The target is Stage III sporulation protein D, from Eubacteriales.

Target sequence: MERNIERILREARYVLENKCTVREGAKKFGVSKSTFHADITYKLKDVDKETYEKVQRLMDYHFSIRHLRGGEATKRKYKQSKTPV

Starting binder sequence: QQQHQQQYKKRKKQYKRLQRRLARLQLELIDLSDLIDAQYALIDNAYQAGDEAAAQQAANRLIAYGLRFHRLYRQYKRLKRYIRRNYPEFDRQQ

In silico complex, binder last:
């Protein structure tokens, strides 16, 4: 019980310090993406609501950047592969 | 008084259900993000190998994943907004 709380806080701190993805965090801590995600969402919210909100803002930032940029990078690489002759 | 406690419990159950749905949407967005990153790597590898067909296939998948991400992101944002507007008593500071 206490060891789970300590792990959850270490996971959340790692994410905030490194601004890492869930995939990267899950790899670091040797768990599945779904396990890591649950740790830093459901479980973290019950342990430390302020840290939970910081993690949520970081996730939302990552989603928003991908949402805004997803089409531009694809078009750029696609145009580079099409050489007119 | 008892009716108010019973309604609070019902609202809290619904709030928790909506929060679980929000978390599932987050995980789907995370999975799509990883798939998109994988396509960028495949495109780069295909260009280095001179494999134009592989690059095109990866670019097509990248576009499809991006469209799915966009649709799910809108659903995610709508659900967050809905929870904030309709269940503010559970999202406020303790």
């Amino acid at each position: 019980m206490e060891r789970n709380i300590e792990r959850i806080l270490r996971e959340a701190r790692y994410v905030l310090e490194n601004k890492c993805t869930v995939r990267e965090g899950a790899k670091k801590f040797g768990v599945s993406k779904s396990t890591f995600h649950a740790d830093i969402t459901y479980k973290l919210k019950d342990v430390d609501k302020e840290t939970y909100e910081k993690v949520q803002r970081l996730m939302d930032y990552h989603f928003s950047i991908r949402h805004l940029r997803g089409g531009e990078a694809t078009k750029r690489k696609y145009k580079q592969s099409k050489t007119p002759v | 008084q008892q009716q108010h406690q019973q309604q609070y419990k019902k609202r809290k159950k619904q709030y928790k259900r909506l929060q679980r749905r929000l978390a599932r949407l987050q995980l789907e967005l995370i999975d799509l993000s990883d798939l998109i990153d994988a396509q960028y790597a495949l495109i780069d590898n295909a260009y280095q190998a001179g494999d134009e067909a592989a690059a095109q296939q990866a670019a097509n998948r990248l576009i499809a994943y991006g469209l799915r991400f966009h649709r799910l992101y809108r659903q995610y944002k709508r659900l967050k907004r809905y929870i904030r507007r309709n269940y503010p008593e559970f999202d406020r500071q303790q």

The structures and binding effects described here all come from prediction, not from measurement.

## Candidate 1: position 44

Following the substitution of Asp44 to Tyr, the binder is predicted to hold the target about as tightly as before. Neither side chain makes a lasting target contact from this site in the binder's first helix. A salt bridge appears elsewhere, between binder Asp91 and target Lys45, without evident benefit. The starting sequence remains the working design.

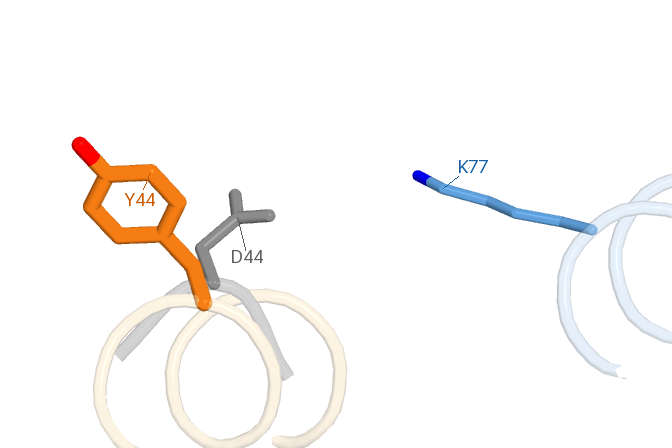
Asp44 to Tyr is shown near target Lys77, with the old side chain gray, the new one orange and the target residue blue. In every panel, a dashed line is a polar contact in that particular model; the text goes by what most predictions agree on, which may be fewer bonds.

## Candidate 2: position 63

For Ile63 to Leu, the computed effect on binding is essentially null. Ile63, in the binder's second helix, rests against target Thr74, whereas leucine, equal in size but differently branched, finds no consistent partner. That contact appears dispensable, and the working design is unchanged.

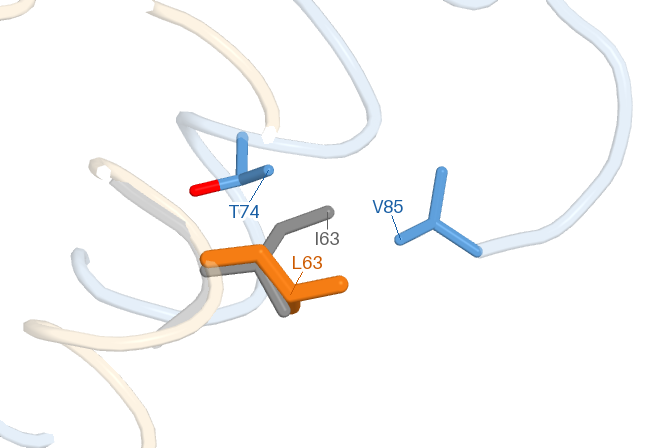
Ile63 to Leu is shown with target Thr74 and Val85.

## Candidate 3: positions 26 and 34

For binding to the target, Gln26 to Asp together with Asp34 to Leu is predicted to be very harmful. Both sites lie in the first helix. Gln26 hydrogen-bonds to target His37 and Gln56 and lies against His37 and Met59, while Asp34 forms salt bridges with target Arg23 and Lys33.

The candidate cannot be placed reliably on the target, so its contacts are unknown. Aspartate may be too short to replace the glutamine, and leucine cannot pair with a positive charge, but their separate costs are unresolved. Neither is kept.

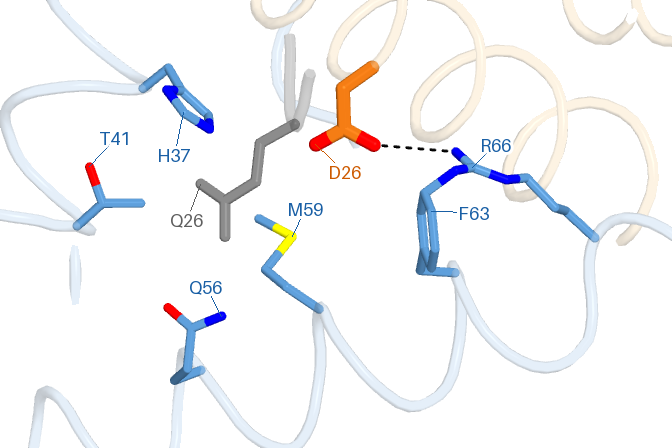
Gln26 to Asp is shown among target residues including His37, Gln56, Met59 and Phe63.

## Candidate 4: position 66

The expectation is that Gly66 to Tyr strengthens binding. Glycine offers the target no side chain from this site in the second helix, whereas tyrosine reaches across to target Gly70, in a loop. A glycine leaves its backbone accessible to a flat ring, so the gain plausibly comes from covering that surface. Replacing the binder's glycine may also steady its helix. This candidate becomes the working design.

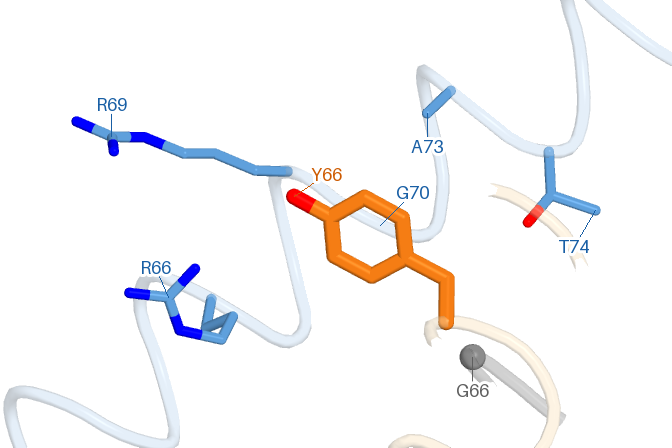
Gly66 to Tyr is shown with target Arg66, Arg69, Gly70, Ala73 and Thr74.

## Candidate 5: positions 23 and 69

Following Ala23 to Gly and Phe69 to Tyr, the binder is predicted to bind more tightly. In the first helix, Ala23 only grazes target His37 and Tyr42, but Gly23 makes a backbone hydrogen bond to His37. Removing the methyl group may allow a closer approach. Nearby, binder Arg20 gains a backbone hydrogen bond to target Tyr42, while binder Ile30 loses contact with target His37.

In the second helix, Tyr69 preserves the phenylalanine's packing against target Phe63, Arg66 and His67 and adds a hydrogen bond to the backbone of Phe63. Each substitution thus adds a polar interaction, and neither can take sole credit. Both enter the working design.

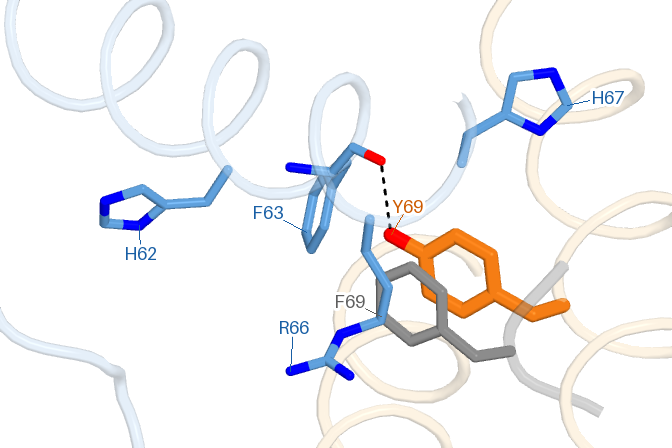
Phe69 to Tyr is shown with target His62, Phe63, Arg66 and His67.

## Candidate 6: position 24

Arg24 to Gln has a negligible modelled effect on binding. Either side chain merely brushes target Tyr42 from the first helix, so the positive charge seems to contribute little. A contact gained between binder Ile63 and target Lys77 brings no clear advantage, and Arg24 stays.

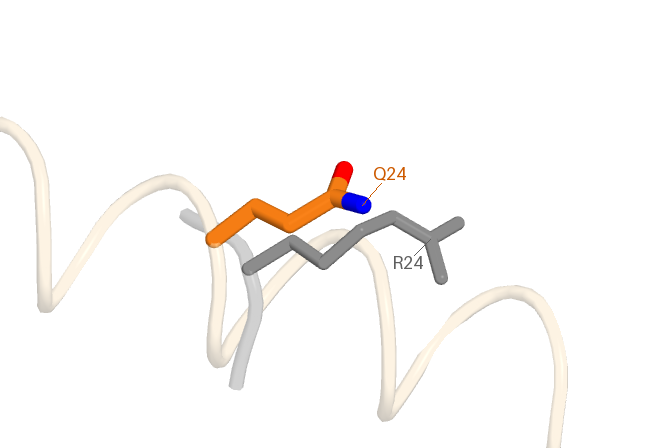
Arg24 to Gln is shown, with no target residue near enough to draw.

## Candidate 7: positions 60 and 92

For predicted binding, Asn60 to Ser combined with Arg92 to Tyr is inconsequential. Binder position 60, in the second helix, has no stable target partner in either form. Position 92, in a loop, only skims target Lys49, so removing its positive charge probably relieves little repulsion. Neither substitution is carried forward.

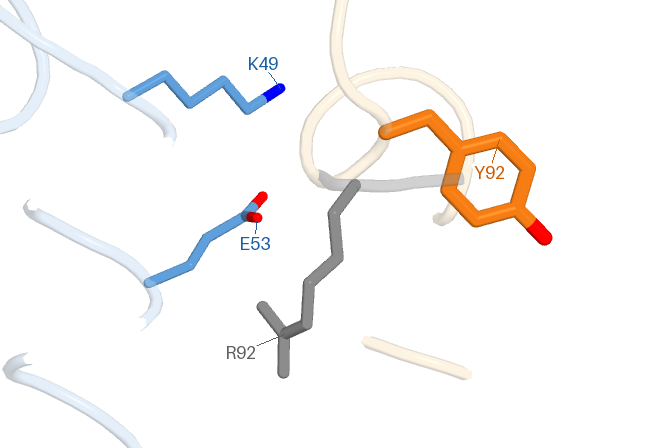
Arg92 to Tyr is shown with target Lys49 and Glu53.

## Candidate 8: position 52

Glu52 to Lys is expected to leave binding about the same. The substitution reverses a charge in the second helix, but neither residue engages the target steadily, so no interfacial salt bridge is made or broken. The working design keeps Glu52.

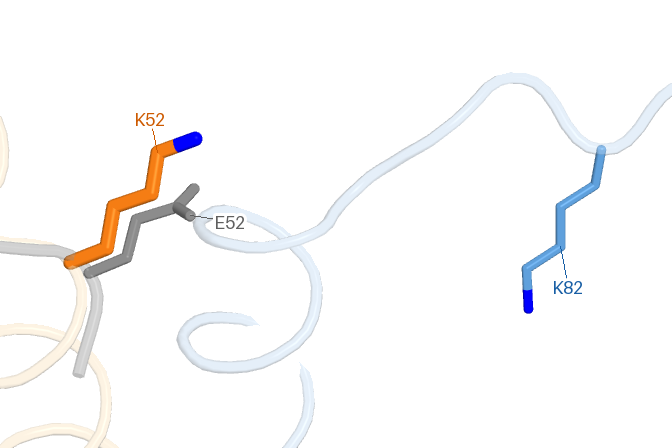
Glu52 to Lys is shown with target Lys82.

## Candidate 9: position 2

Following Gln2 to Pro, the binder is predicted to bind about as tightly as the working design. Neither residue maintains contact with the target. Proline disrupts the middle of a helix but is often tolerated at its beginning, which may explain the indifference here. Gln2 is retained.

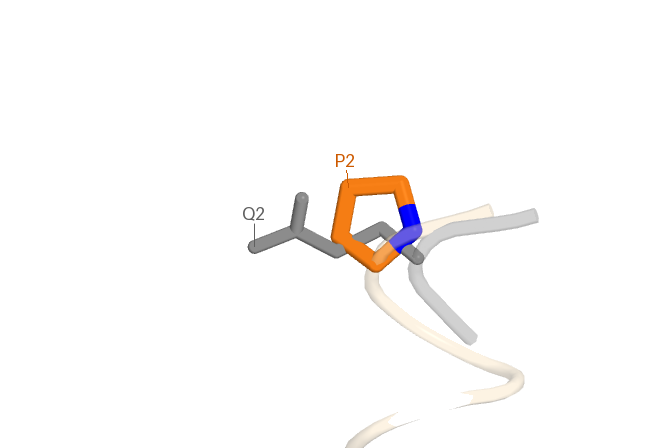
Gln2 to Pro is shown with the old binder superimposed on the new pose and no target residue close enough to draw.

## Candidate 10: positions 23 and 40

For Gly23 to Ala with Tyr40 to Phe, the computed effect on binding is unfavorable. Restoring the methyl group at binder position 23 replaces the backbone hydrogen bond to target His37 with a marginal contact. Farther along the first helix, Phe40 loses the tyrosine's faint contact with target Thr74.

Binder Arg20 also loses its backbone hydrogen bond to target Tyr42, and binder Tyr66 no longer lies against target Arg66. Crowding at position 23 is a plausible cause, although this pair alone cannot establish it. The working design stands.

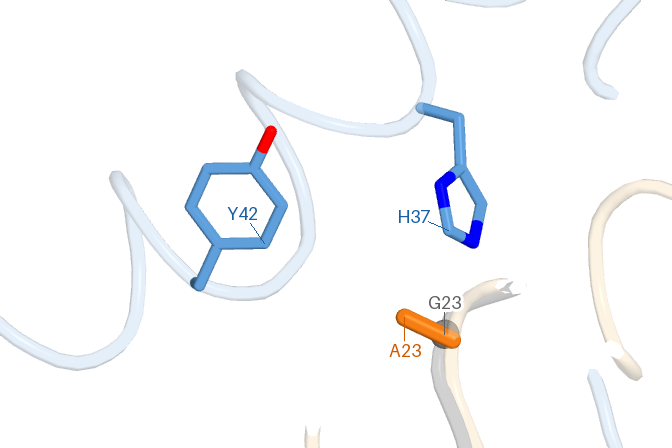
Gly23 to Ala is shown with target His37 and Tyr42.

## Candidate 11: position 40

For binding to the target, Tyr40 to Ala is predicted to matter little. The light contact with target Thr74 disappears, as do the links from binder Arg20 to target Tyr42 and from binder Tyr66 to target Arg66.

Candidate 10 shares these losses, so its decline more likely reflects Ala23 and the missing hydrogen bond to target His37. This remains an inference, since Phe40 is not examined alone. The working design keeps Tyr40.

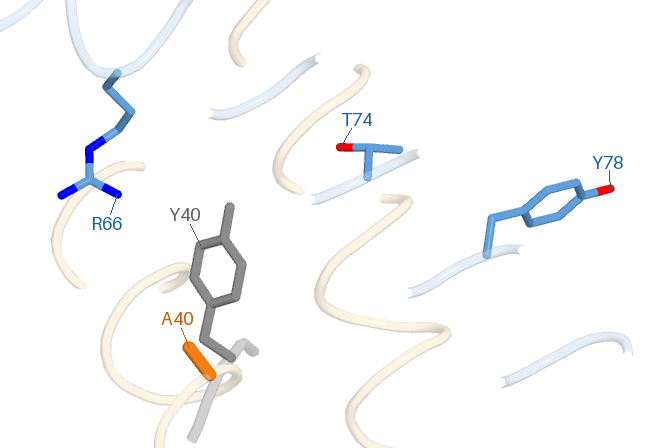
Tyr40 to Ala is shown with target Arg66, Thr74 and Tyr78.

## Candidate 12: position 16

The prediction is that Lys16 to Glu leaves binding essentially unchanged. This first-helix site has no persistent target partner with either charge. Binder His70 gains a hydrogen bond to the backbone of target Gly71, far from the substitution, without an apparent benefit. Lys16 stays.

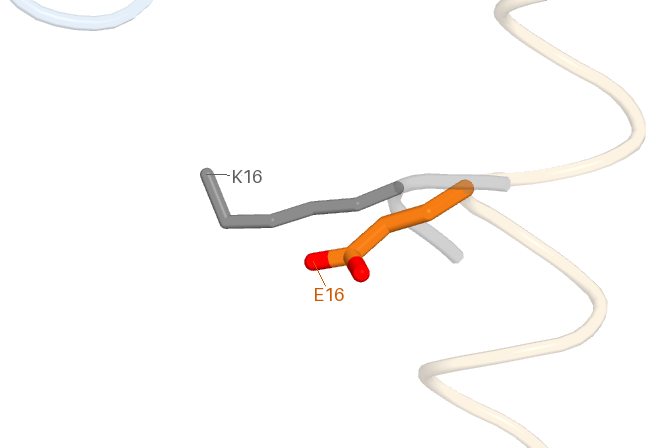
Lys16 to Glu is shown, with no target residue within drawing distance.

## Candidate 13: positions 27 and 37

Following Leu27 to Asn and Asp37 to Trp, the binder is predicted to bind far less tightly. In the working design's first helix, Leu27 sits against target Ser34 and His37, and Asp37 forms a salt bridge with target Arg66.

No dependable arrangement of the new complex emerges. Asparagine probably replaces leucine's nonpolar surface poorly, while tryptophan removes a complementary charge and adds considerable bulk. Either or both could account for the decline, and the pair is set aside.

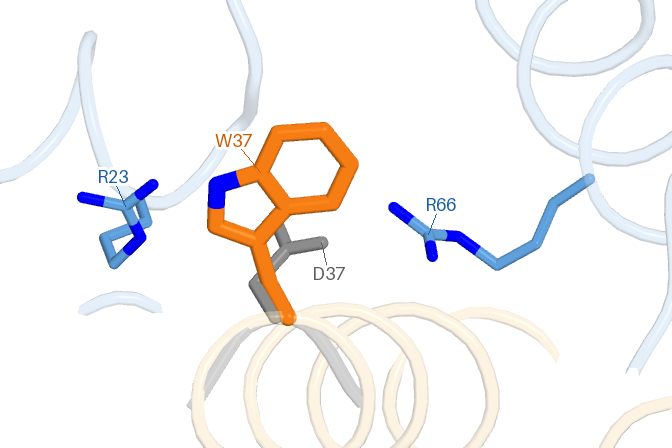
Asp37 to Trp is shown with target Arg23 and Arg66, with the candidate superimposed on the earlier design's pose.

## Candidate 14: positions 23 and 33

Gly23 to Met with Ser33 to Arg has a strongly unfavorable modelled effect on binding. Met23 lies against target His37, Thr41 and Tyr42 but lacks glycine's backbone hydrogen bond to His37. Ser33, also in the first helix, touches and hydrogen-bonds to target Arg66, whereas Arg33 meets target Leu68 instead.

Target Arg66 also loses its salt bridge with binder Asp37 and its contact with binder Tyr66, and the bond from binder Arg20 to target Tyr42 disappears. New packing of binder Tyr66 and Tyr69 against target Leu68 does not compensate. Methionine may hold the helix away, and the added arginine may repel target Arg66, but the effects are not separated. Neither substitution is kept.

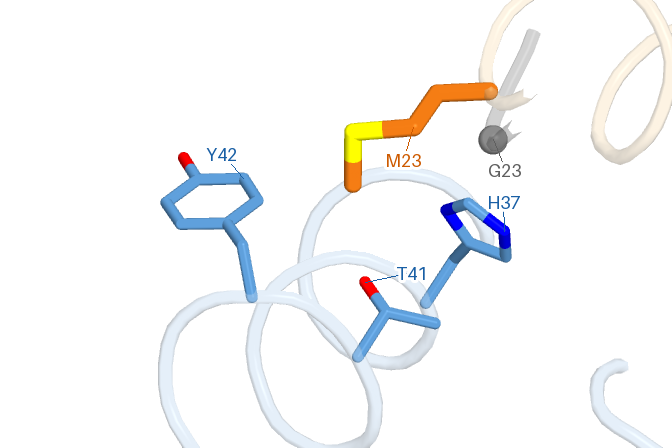
Gly23 to Met is shown with target His37, Thr41 and Tyr42.

## Candidate 15: positions 4 and 63

For computed binding, His4 to Gly together with Ile63 to Phe is inconsequential. Binder position 4, early in the first helix, engages the target in neither form. Ile63 has no regular partner in the current working design, and the larger phenylalanine reaches target Thr74, apparently to little effect. The working design is unchanged.

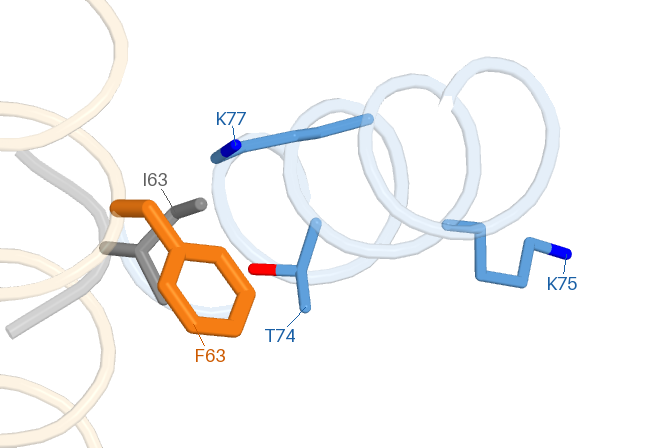
Ile63 to Phe is shown with target Thr74, Lys75 and Lys77.

## Candidate 16: positions 52 and 63

Glu52 to Arg with Ile63 to Thr is expected to leave binding much as it is. Arg52, like the lysine before it, finds no lasting target partner. The small, polar Thr63 makes only glancing contact with target Thr74. Both second-helix sites appear permissive, and neither substitution is adopted.

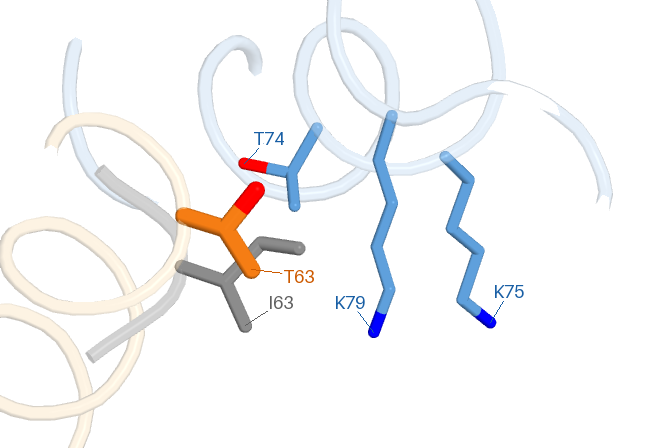
Ile63 to Thr is shown with target Thr74, Lys75 and Lys79.

## Candidate 17: positions 63 and 90

Following Ile63 to Trp and Phe90 to Tyr, predicted affinity stays near that of the working design. Trp63 settles against target Thr74. In the binder's loop, Tyr90 makes a backbone hydrogen bond to target Lys49, which Phe90 only grazes. Meanwhile, binder Arg20 loses its bond to target Tyr42.

The contacts do not reveal whether these changes cancel or are each minor, although no candidate altered at position 63 shows a clear difference. The pair is not carried forward.

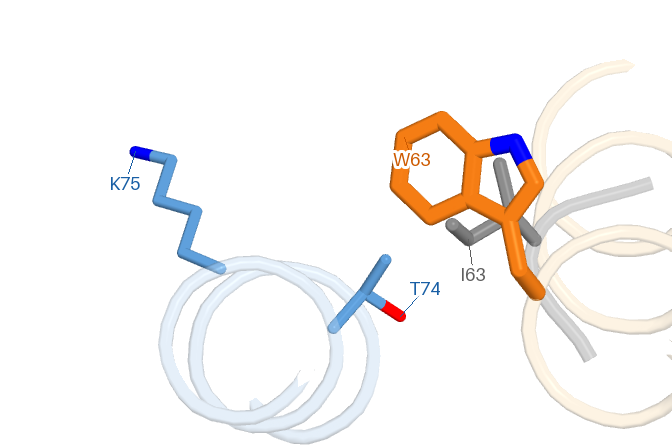
Ile63 to Trp is shown with target Thr74 and Lys75.

## Candidate 18: position 26

For Gln26 to Trp, the computed effect on binding is severely unfavorable. In the working design, Gln26 fits against target His37, Met59 and Phe63 while hydrogen-bonding to His37 and Gln56. With tryptophan, the binder has no trustworthy placement on the target.

This single substitution isolates the importance of position 26. Glutamine's flexible chain ends in an amide that both donates and accepts hydrogen bonds, and the rigid indole probably matches neither its shape nor its bonding. A requirement for that length and polarity would also fit the aspartate in candidate 3. Gln26 stays.

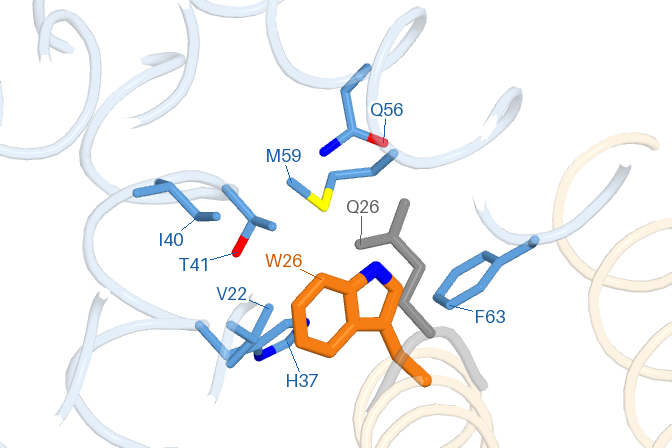
Gln26 to Trp is shown among target residues including His37, Gln56, Met59 and Phe63.

## Candidate 19: position 76

For binding to the target, Tyr76 to Glu is predicted to be very harmful. Tyr76, in the second helix, leans against target Phe63. Glutamate gives up that aromatic contact and places a negative charge near target Asp60, and binder Gln26 loses its hydrogen bond to target Gln56. Lost packing and charge repulsion probably act together. The working design keeps Tyr76.

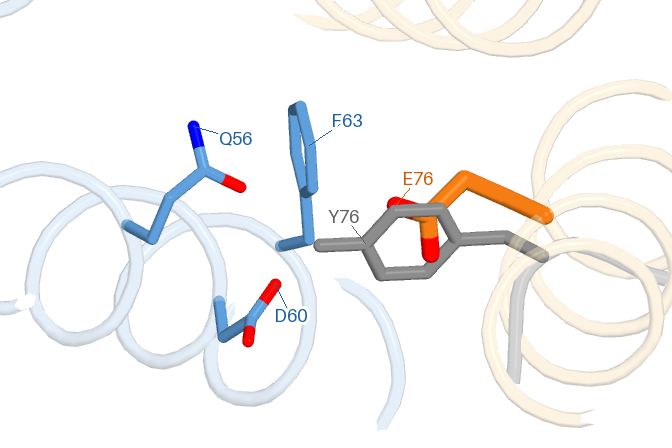
Tyr76 to Glu is shown with target Gln56, Asp60 and Phe63.

## The resulting design

The best design overall is candidate 5, which carries Ala23 to Gly, Gly66 to Tyr and Phe69 to Tyr. It is predicted to bind better than the starting binder, and its interface is modelled with confidence.

Final binder sequence: QQQHQQQYKKRKKQYKRLQRRLGRLQLELIDLSDLIDAQYALIDNAYQAGDEAAAQQAANRLIAYYLRYHRLYRQYKRLKRYIRRNYPEFDRQQ

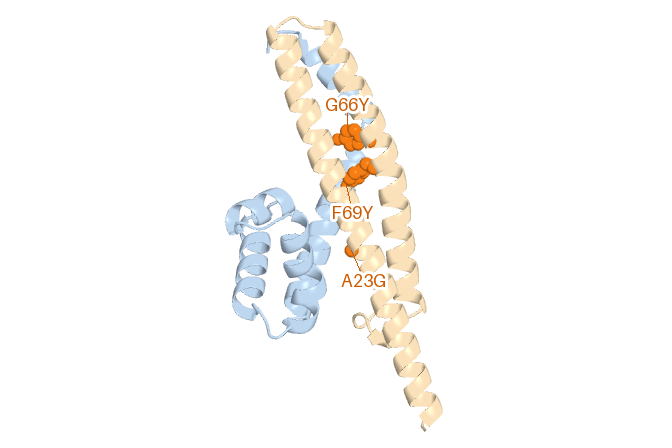
The whole final complex is shown with the target pale blue, the binder pale orange and the side chains that differ from the start as orange spheres.

## What the target asks of a binder

Along the binder's first helix, the predictions favor glutamine at position 26, bonded to target His37 and Gln56, and probably glycine at 23, where the backbone meets target His37. Nonpolar binder residues Leu27, Leu29 and Ile30 cover target Ser34, His37, Phe63 and Val22. Binder Asp31, Asp34 and Asp37 complement target Lys33, Arg23 and Arg66, and the small binder Ser33 also bonds to that last arginine. Support for these nonpolar, acidic and serine positions comes from modelled contacts and, for some, paired substitutions, so their individual worth is less certain.

Along the second helix, the predictions favor aromatic side chains. Binder Tyr66 covers target Gly70, while binder Tyr69, Tyr73 and Tyr76 gather around target Phe63, with Tyr69 also bonding to its backbone. Binder His70 and Lys80 supply polar partners for target His67 and Asp60.

The substitutions examined at binder positions 2, 4, 16, 24, 44, 52, 60, 63, 90 and 92 offer little predicted gain, even when they add a contact. The clearest things to avoid are a bulky ring at 26 and a negative charge at 76. The paired substitutions also argue against enlarging residue 23, making 27 polar, placing a positive charge at 33, or removing the carboxylates at 34 and 37.